# Mutating an antibody Fv against a DUF6898 protein

Target, a DUF6898 domain-containing protein from Rhodospirillaceae: MARHQDPQPDTVLFEFVYQGAFVRVSAIDPQTNTEVRMVGDPNLSRESLKAAALRKLIWVMRRDGKLR

Starting Fv: VH: EVQLVESGGGLVKPGGSLRLSCAASGYTIIMGDIHWVRQAPGKGLEWIGYIDPDEDKIHYNEKFKTRFTISVDKAKNSAYLQMNSLRAEDTAVYYCTRGDLAGTSLDYWGQGTLVTVSS VL: DIQMTQSPSSLSASVGDRVTITCRASEDVSNYLAWYQQKPGKVPKLLIYDASKLQTGVPSRFSGTGSGTDYTLTISSLQPEDVATYFCQQYYRLPFTFGQGTKLEIK

Co-folded model of the target and the binder:
Amino acid sequence: MARHQDPQPDTVLFEFVYQGAFVRVSAIDPQTNTEVRMVGDPNLSRESLKAAALRKLIWVMRRDGKLR
Amino acid sequence: EVQLVESGGGLVKPGGSLRLSCAASGYTIIMGDIHWVRQAPGKGLEWIGYIDPDEDKIHYNEKFKTRFTISVDKAKNSAYLQMNSLRAEDTAVYYCTRGDLAGTSLDYWGQGTLVTVSS
Amino acid sequence: DIQMTQSPSSLSASVGDRVTITCRASEDVSNYLAWYQQKPGKVPKLLIYDASKLQTGVPSRFSGTGSGTDYTLTISSLQPEDVATYFCQQYYRLPFTFGQGTKLEIK
């Protein structure tokens, strides 16, 4: 398909894996099947972690030419 | 506090090699991207490439891709720049710098290490 | 590669002056643009990111504006400690590229 709009927060799939001193956060855009991963502070709120992961997802999708 | 410290610079003859180190402290290196940027004396800034240390993914400026290699050692909380086949025009201060999680503006810079390539 | 062209290459201004430095990208960089300050003998320091957002700890006399291909760094009232070379940088597309720099001096 053609290039896509920026992914919206409610359409992005998030996964959290807590590993003691760290949390790994995955964000997946189901339209393009783009997945990014980041390592965050497990004491931050899930909302803060989602925002950071979403920003990385958008940046990676733009880097890779998937966004308008 | 977040700190990045470069080392390994020095004088090298054309055709030689050097390995630069970037020691991170005050954070775990997998929490951000590491970029290498250089600045020739009295000149501007030139981006070399970056590594995502958690995913072990590396992106290079094509200008350097055949001669320079970026790597990371998570156990030492350090990144490296291997430079081969050095030329006089590679003379510069080399910086490691951290890209933020959200967009790669370069928010922390090391003090730099000077590489001089001269016969 | 996206070329970043700064204007002017150098300038002198008096303390208290409003200073503007411009950066033109060869193609749309969609506000993925940063400004750095490099004081003499020092390393670069991030001032502005995402075209207009002020980095923590940077004085409010610094501001960024612009969109598309044209971006501006403004110092509202020049101070003696602002003597530096200023660089713009795009991070819209690889390879990341910097402007050639603008050297700012005090008259």
């Amino acid at each position: 398909m053609a290039r896509h709009q920026d992914p919206q927060p409610d359409t992005v799939l998030f996964e959290f894996v807590y590993q003691g001193a760290f949390v790994r956060v995955s964000a997946i855009d189901p339209q393009t099947n783009t997945e990014v991963r980041m390592v965050g502070d497990p004491n931050l709120s899930r909302e803060s972690l989602k925002a950071a992961a979403l920003r990385k997802l958008i940046w990676v999708m733009r880097r890779d030419g998937k966004l308008r | 506090e977040v700190q990045l410290v470069e080392s390994g610079g020095g004088l090298v003859k054309p055709g030689g090699s050097l390995r630069l180190s970037c020691a991170a402290s005050g954070y775990t290196i997998i929490m951000g991207d590491i970029h290498w940027v250089r600045q020739a004396p009295g000149k501007g800034l030139e981006w070399i490439g970056y590594i995502d240390p958690d995913e072990d993914k590396i992106h290079y400026n094509e200008k350097f891709k055949t001669r320079f290699t970026i790597s990371v050692d998570k156990a030492k909380n350090s990144a490296y720049l291997q430079m081969n086949s050095l030329r006089a025009e590679d003379t510069a201060v080399y910086y490691c710098t951290r890209g933020d999680l959200a967009g790669t503006s370069l928010d922390y810079w090391g003090q730099g290490t000077l590489v001089t390539v001269s016969s | 590669d996206i070329q970043m062209t700064q204007s002017p290459s150098s300038l002198s201004a008096s303390v208290g002056d409003r200073v503007t430095i411009t950066c033109r990208a060869s193609e749309d960089v969609s506000n993925y643009l940063a400004w750095y300050q490099q004081k003499p003998g020092k390393v670069p320091k991030l001032l502005i990111y995402d075209a207009s957002k002020l980095q923590t700890g940077v004085p409010s006399r610094f501001s960024g504006t612009g969109s598309g291909t044209d971006y501006t760094l403004t110092i509202s009232s020049l101070q003696p400690e602002d003597v530096a070379t200023y660089f713009c940088q795009q991070y819209y597309r690889l390879p990341f590229t910097f402007g050639q720099g603008t050297k700012l001096e005090i008259k």

The site combines a helix, where basic R55, K56, R62 and R63 surround W59, with strands bearing R24, R37 and hydrophobic F22, M38 and V39. Antibody residues are labelled heavy or light, with sequential numbering along each chain; unlabelled residues are the target's.

All structures and effects here are computed, not measured. Each step mutates the best design so far, called the reference.

## Step 1: heavy D52F, light Y32T

Heavy D52F with light Y32T is a predicted loss for binding. The phenylalanine trades a salt bridge to K56 for contact with R37, and the threonine no longer reaches W59. New salt bridges elsewhere apparently fail to compensate.

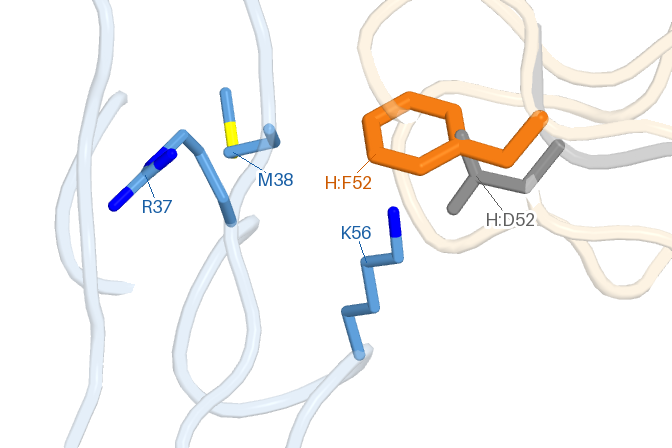
Heavy D52F, old side chain gray and new orange, with target R37, M38 and K56 in blue. Throughout, dashed lines are the polar contacts of just the one model drawn; the text follows the consensus of the predictions, so the two can differ.

## Step 2: heavy D52E, L101P, A102V, light Y32F

No effect on affinity is expected from these mutations, so the reference stands. Heavy E52 preserves the K56 salt bridge and light F32 the W59 contact. Heavy P101 largely releases M38, while heavy V102 adds A52, perhaps offsetting it.

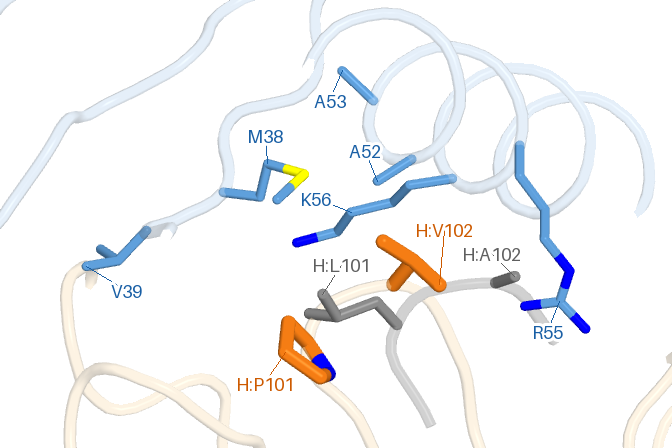
Heavy A102V and L101P beside M38, A52, R55 and K56.

## Step 3: heavy G103H, light L94I

Compared with the reference, the binder carrying heavy G103H and light L94I shows a large predicted loss of affinity. Beforehand, the glycine grazes W59 and the leucine rests against R63. The mutant cannot be placed reliably, so contacts offer no explanation.

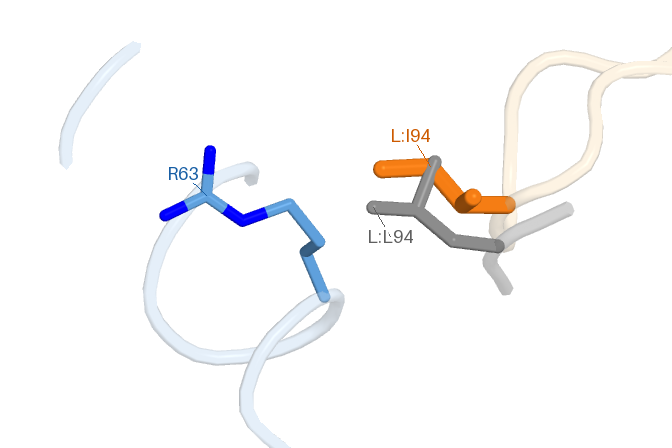
Light L94I with target R63.

## Step 4: heavy L101M, light Y32K

Heavy L101M with light Y32K is modelled as binding-neutral and is not kept. Methionine takes over leucine's hydrophobic contact with M38. The lysine leaves W59 and light Y91 loses its backbone hydrogen bond there, with no evident net cost.

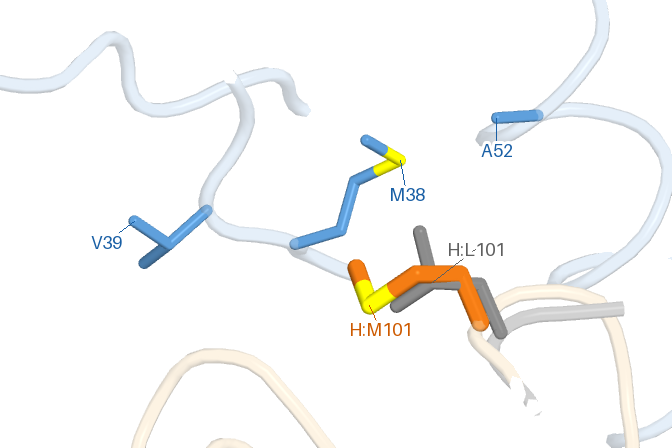
Heavy L101M beside M38, V39 and A52.

## Step 5: heavy I30L, D52H, T104V, light Y32G

The expected effect of these mutations on affinity is detrimental. Heavy H52 replaces the K56 salt bridge with hydrogen bonds to K56 and the R37 backbone, and light G32 abandons W59. Heavy L30 retains V39, and heavy V104 gains W59. As in step 1, the missing acid may matter.

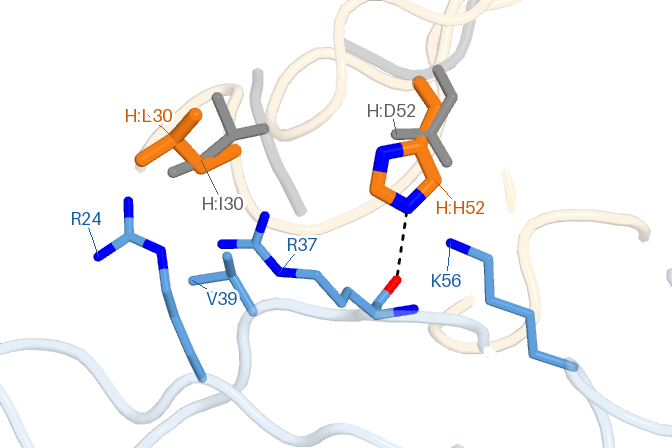
Heavy I30L and D52H near R24, R37, V39 and K56.

## Step 6: heavy Y50M, light F96W

Against the reference, heavy Y50M with light F96W shows a computed loss of affinity. The tryptophan maintains contact with W59, but the methionine only brushes it and lacks tyrosine's hydrogen bond to R63. Heavy E55 also loses contacts with R37.

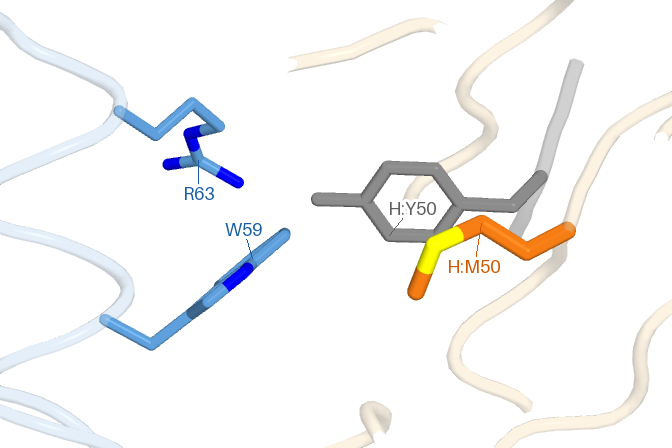
Heavy Y50M beside W59 and R63.

## Step 7: heavy T104I, light Y91M

Heavy T104I with light Y91M is a predicted gain for binding and becomes the reference. Where threonine has no stable partner, isoleucine lies against R55 and W59, plausibly burying their nonpolar surfaces. Light M91 keeps the backbone hydrogen bond to W59. Neither mutation is tested alone.

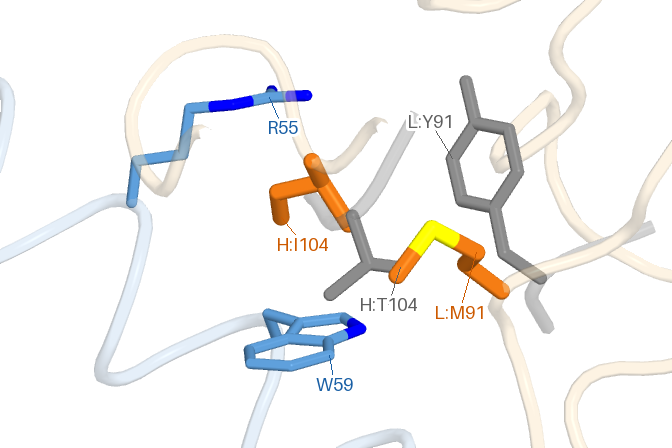
Heavy T104I and light Y91M beside R55 and W59.

## Step 8: heavy Y50F, D52W

The predicted effect of heavy Y50F and D52W on affinity is strongly detrimental. They remove the hydroxyl that bonds to R63 and the acid that pairs with K56. No dependable model of the complex emerges, leaving the cause uncertain.

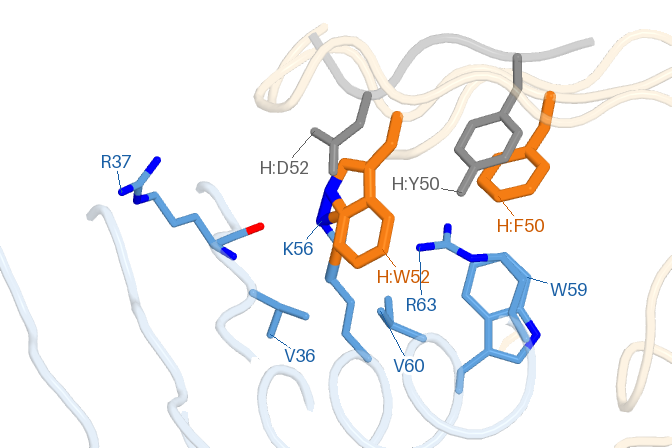
Heavy D52W and Y50F with R37, K56, W59 and R63.

## Step 9: heavy I30V, E55W

Relative to the reference, heavy I30V with E55W shows a large modelled loss of affinity. Valine still meets V39. Tryptophan lies against R37 without glutamate's hydrogen bond to its backbone, and neighbouring heavy D54 loses both its bonds to R37. The bulky ring may disrupt this polar network.

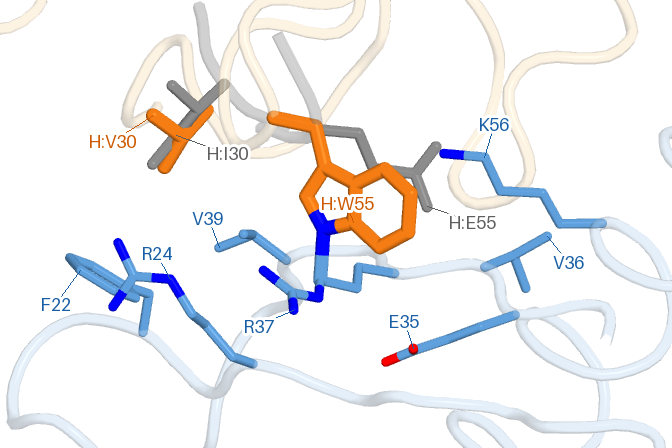
Heavy E55W and I30V near F22, R37, V39 and K56.

## Step 10: light M91Y, R93Y

Light M91Y with R93Y is a computed loss for binding. The restored tyrosine keeps the backbone bond to W59, while light Y93 removes a positive charge near R3 but hardly engages R62. Heavy D54 and E55 both lose hydrogen bonds to R37, possibly outweighing that relief.

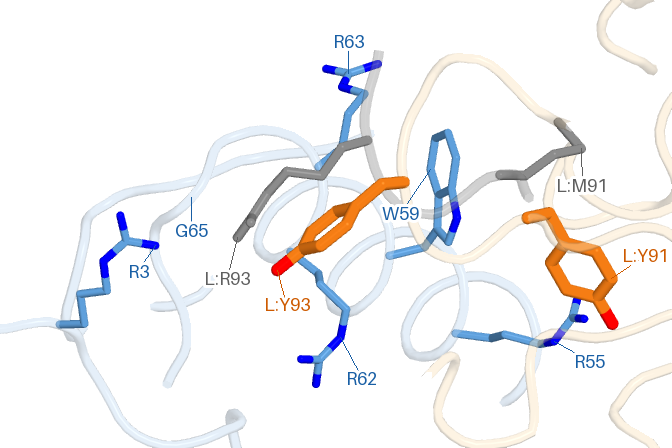
Light R93Y and M91Y near R3, W59 and R62.

## Step 11: heavy Y50G, E55L, I104A, light Y92F

The modelled effect of this set on affinity is severely detrimental. Heavy G50 surrenders W59 and R63, heavy L55 exchanges R37 for V36, and heavy A104 keeps W59 but loses R55. Light F92 stays against R62. Several losses probably accumulate.

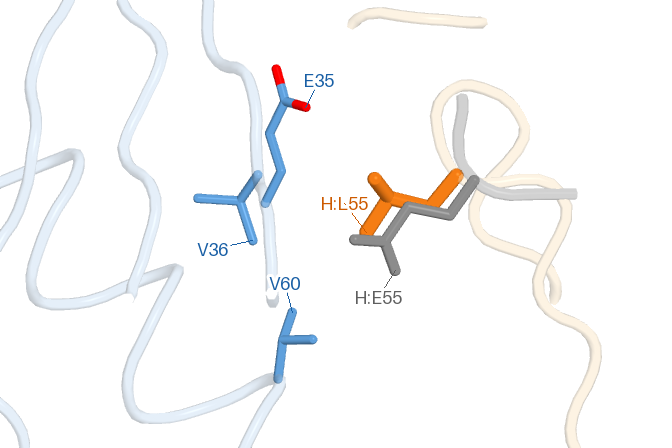
Heavy E55L near E35, V36 and V60, with the old binder superimposed on the new pose.

## Step 12: heavy L101Y, A102S

Compared with the reference, heavy L101Y with A102S shows a predicted gain in affinity, and both are carried forward. Tyrosine keeps leucine's contacts with K56 and W59, adding A52 and a backbone hydrogen bond to R55. Serine retains alanine's backbone bond to R55. Broader coverage of the helix may explain the gain, although light D50 loses its R55 salt bridge.

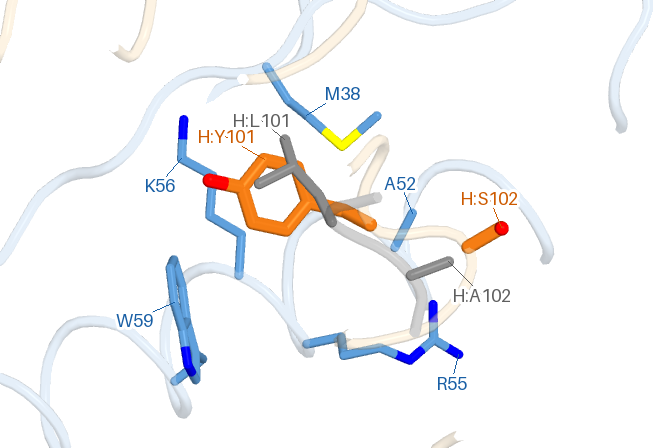
Heavy L101Y and A102S beside A52, R55, K56 and W59.

## Step 13: heavy Y50G, D54E, light Y32L, Y92K

This combination is predicted to be binding-neutral and is not adopted. Heavy G50 again gives up W59 and R63, light K92 loosens contact with R62, and light L32 retains W59 and R62. Heavy E54 keeps its salt bridges to R24 and R37 and now lies along both, which may compensate.

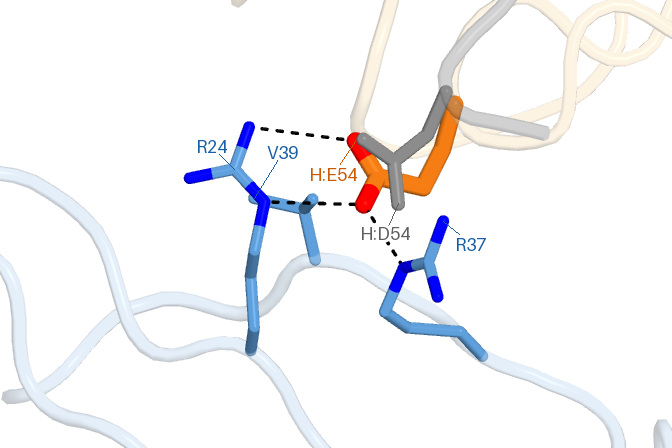
Heavy D54E beside R24, R37 and V39.

## Step 14: heavy Y50F, Y101V, S102V, light F96L

The computed effect of these mutations on affinity is detrimental. Heavy F50 loses the R63 hydrogen bond and only skims W59, while heavy V101 and light L96 both withdraw from W59. Uncovering that ring probably costs more than heavy V102 gains by reaching A52.

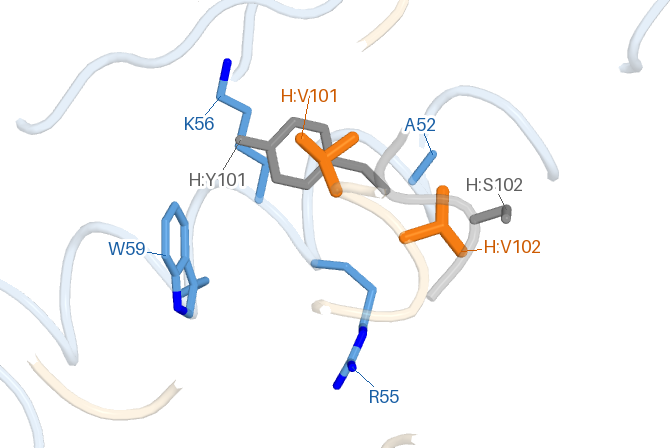
Heavy Y101V and S102V beside A52, R55, K56 and W59.

## Step 15: heavy Y101K, light S30W

Against the reference, heavy Y101K with light S30W shows a large predicted loss of affinity. Lysine forfeits tyrosine's helix contacts and places a positive charge beside K56, where repulsion is likely. Tryptophan makes fuller contact with R62 than serine, without rescuing the pair.

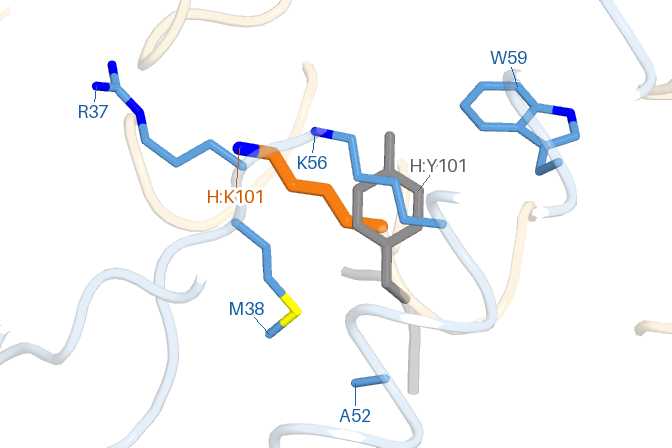
Heavy Y101K near A52, K56 and W59.

## Step 16: heavy D54E, G103H, light S30L, Y92H

This set is a predicted gain for binding and becomes the reference. Heavy E54 lies along R24 and R37, keeping both salt bridges and, unlike in step 13, the backbone hydrogen bond to R37. Light L30 gains contact with R62, and light H92 maintains it. Heavy H103 has no stable partner, yet is tolerated here despite step 3. No single mutation can be credited.

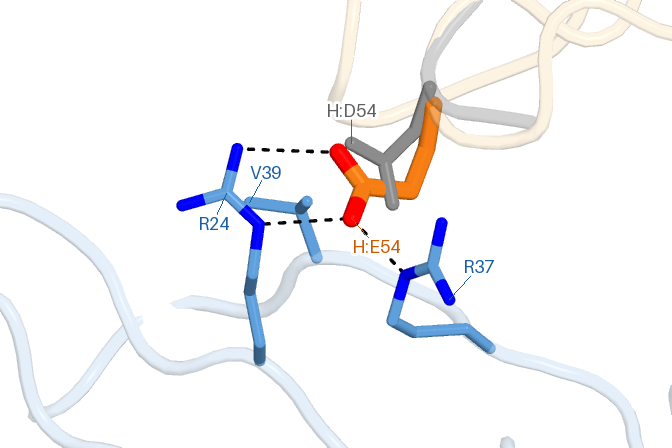
Heavy D54E with R24, R37 and V39.

## The resulting design

The best design comes from step 16: VH: EVQLVESGGGLVKPGGSLRLSCAASGYTIIMGDIHWVRQAPGKGLEWIGYIDPEEDKIHYNEKFKTRFTISVDKAKNSAYLQMNSLRAEDTAVYYCTRGDYSHISLDYWGQGTLVTVSS VL: DIQMTQSPSSLSASVGDRVTITCRASEDVLNYLAWYQQKPGKVPKLLIYDASKLQTGVPSRFSGTGSGTDYTLTISSLQPEDVATYFCQQMHRLPFTFGQGTKLEIK

It carries heavy D54E, L101Y, A102S, G103H and T104I, with light S30L, Y91M and Y92H. Its interface is confidently modelled, and its predicted binding is far better than the starting Fv's.

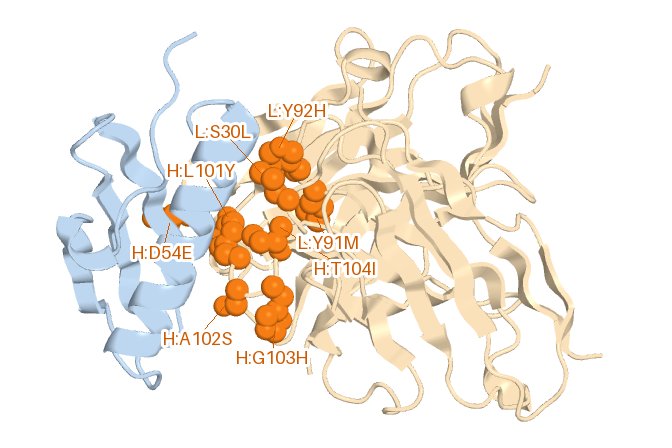
The final complex, target pale blue and binder pale orange, with mutated side chains as orange spheres.

## What the target wants

The predictions favor acids at heavy 52, 54 and 55, facing K56, R24 and R37. Aspartate and glutamate both appear acceptable at the first two.

Around W59, they favor aromatic and hydrophobic cover from heavy Y50, heavy I104 and light F96, although heavy Y50 is dispensable in one combination and light 32 accepts varied side chains. The best design also sets heavy Y101 against M38 and K56, light L30 and H92 against R62, and light L94 against R63, while light D50 pairs with R55.

The predictions disfavor removing the acid at heavy 52 or 55, placing a positive charge at heavy 101, and stripping several W59 contacts at once. Because every step combines mutations, these preferences remain inferences.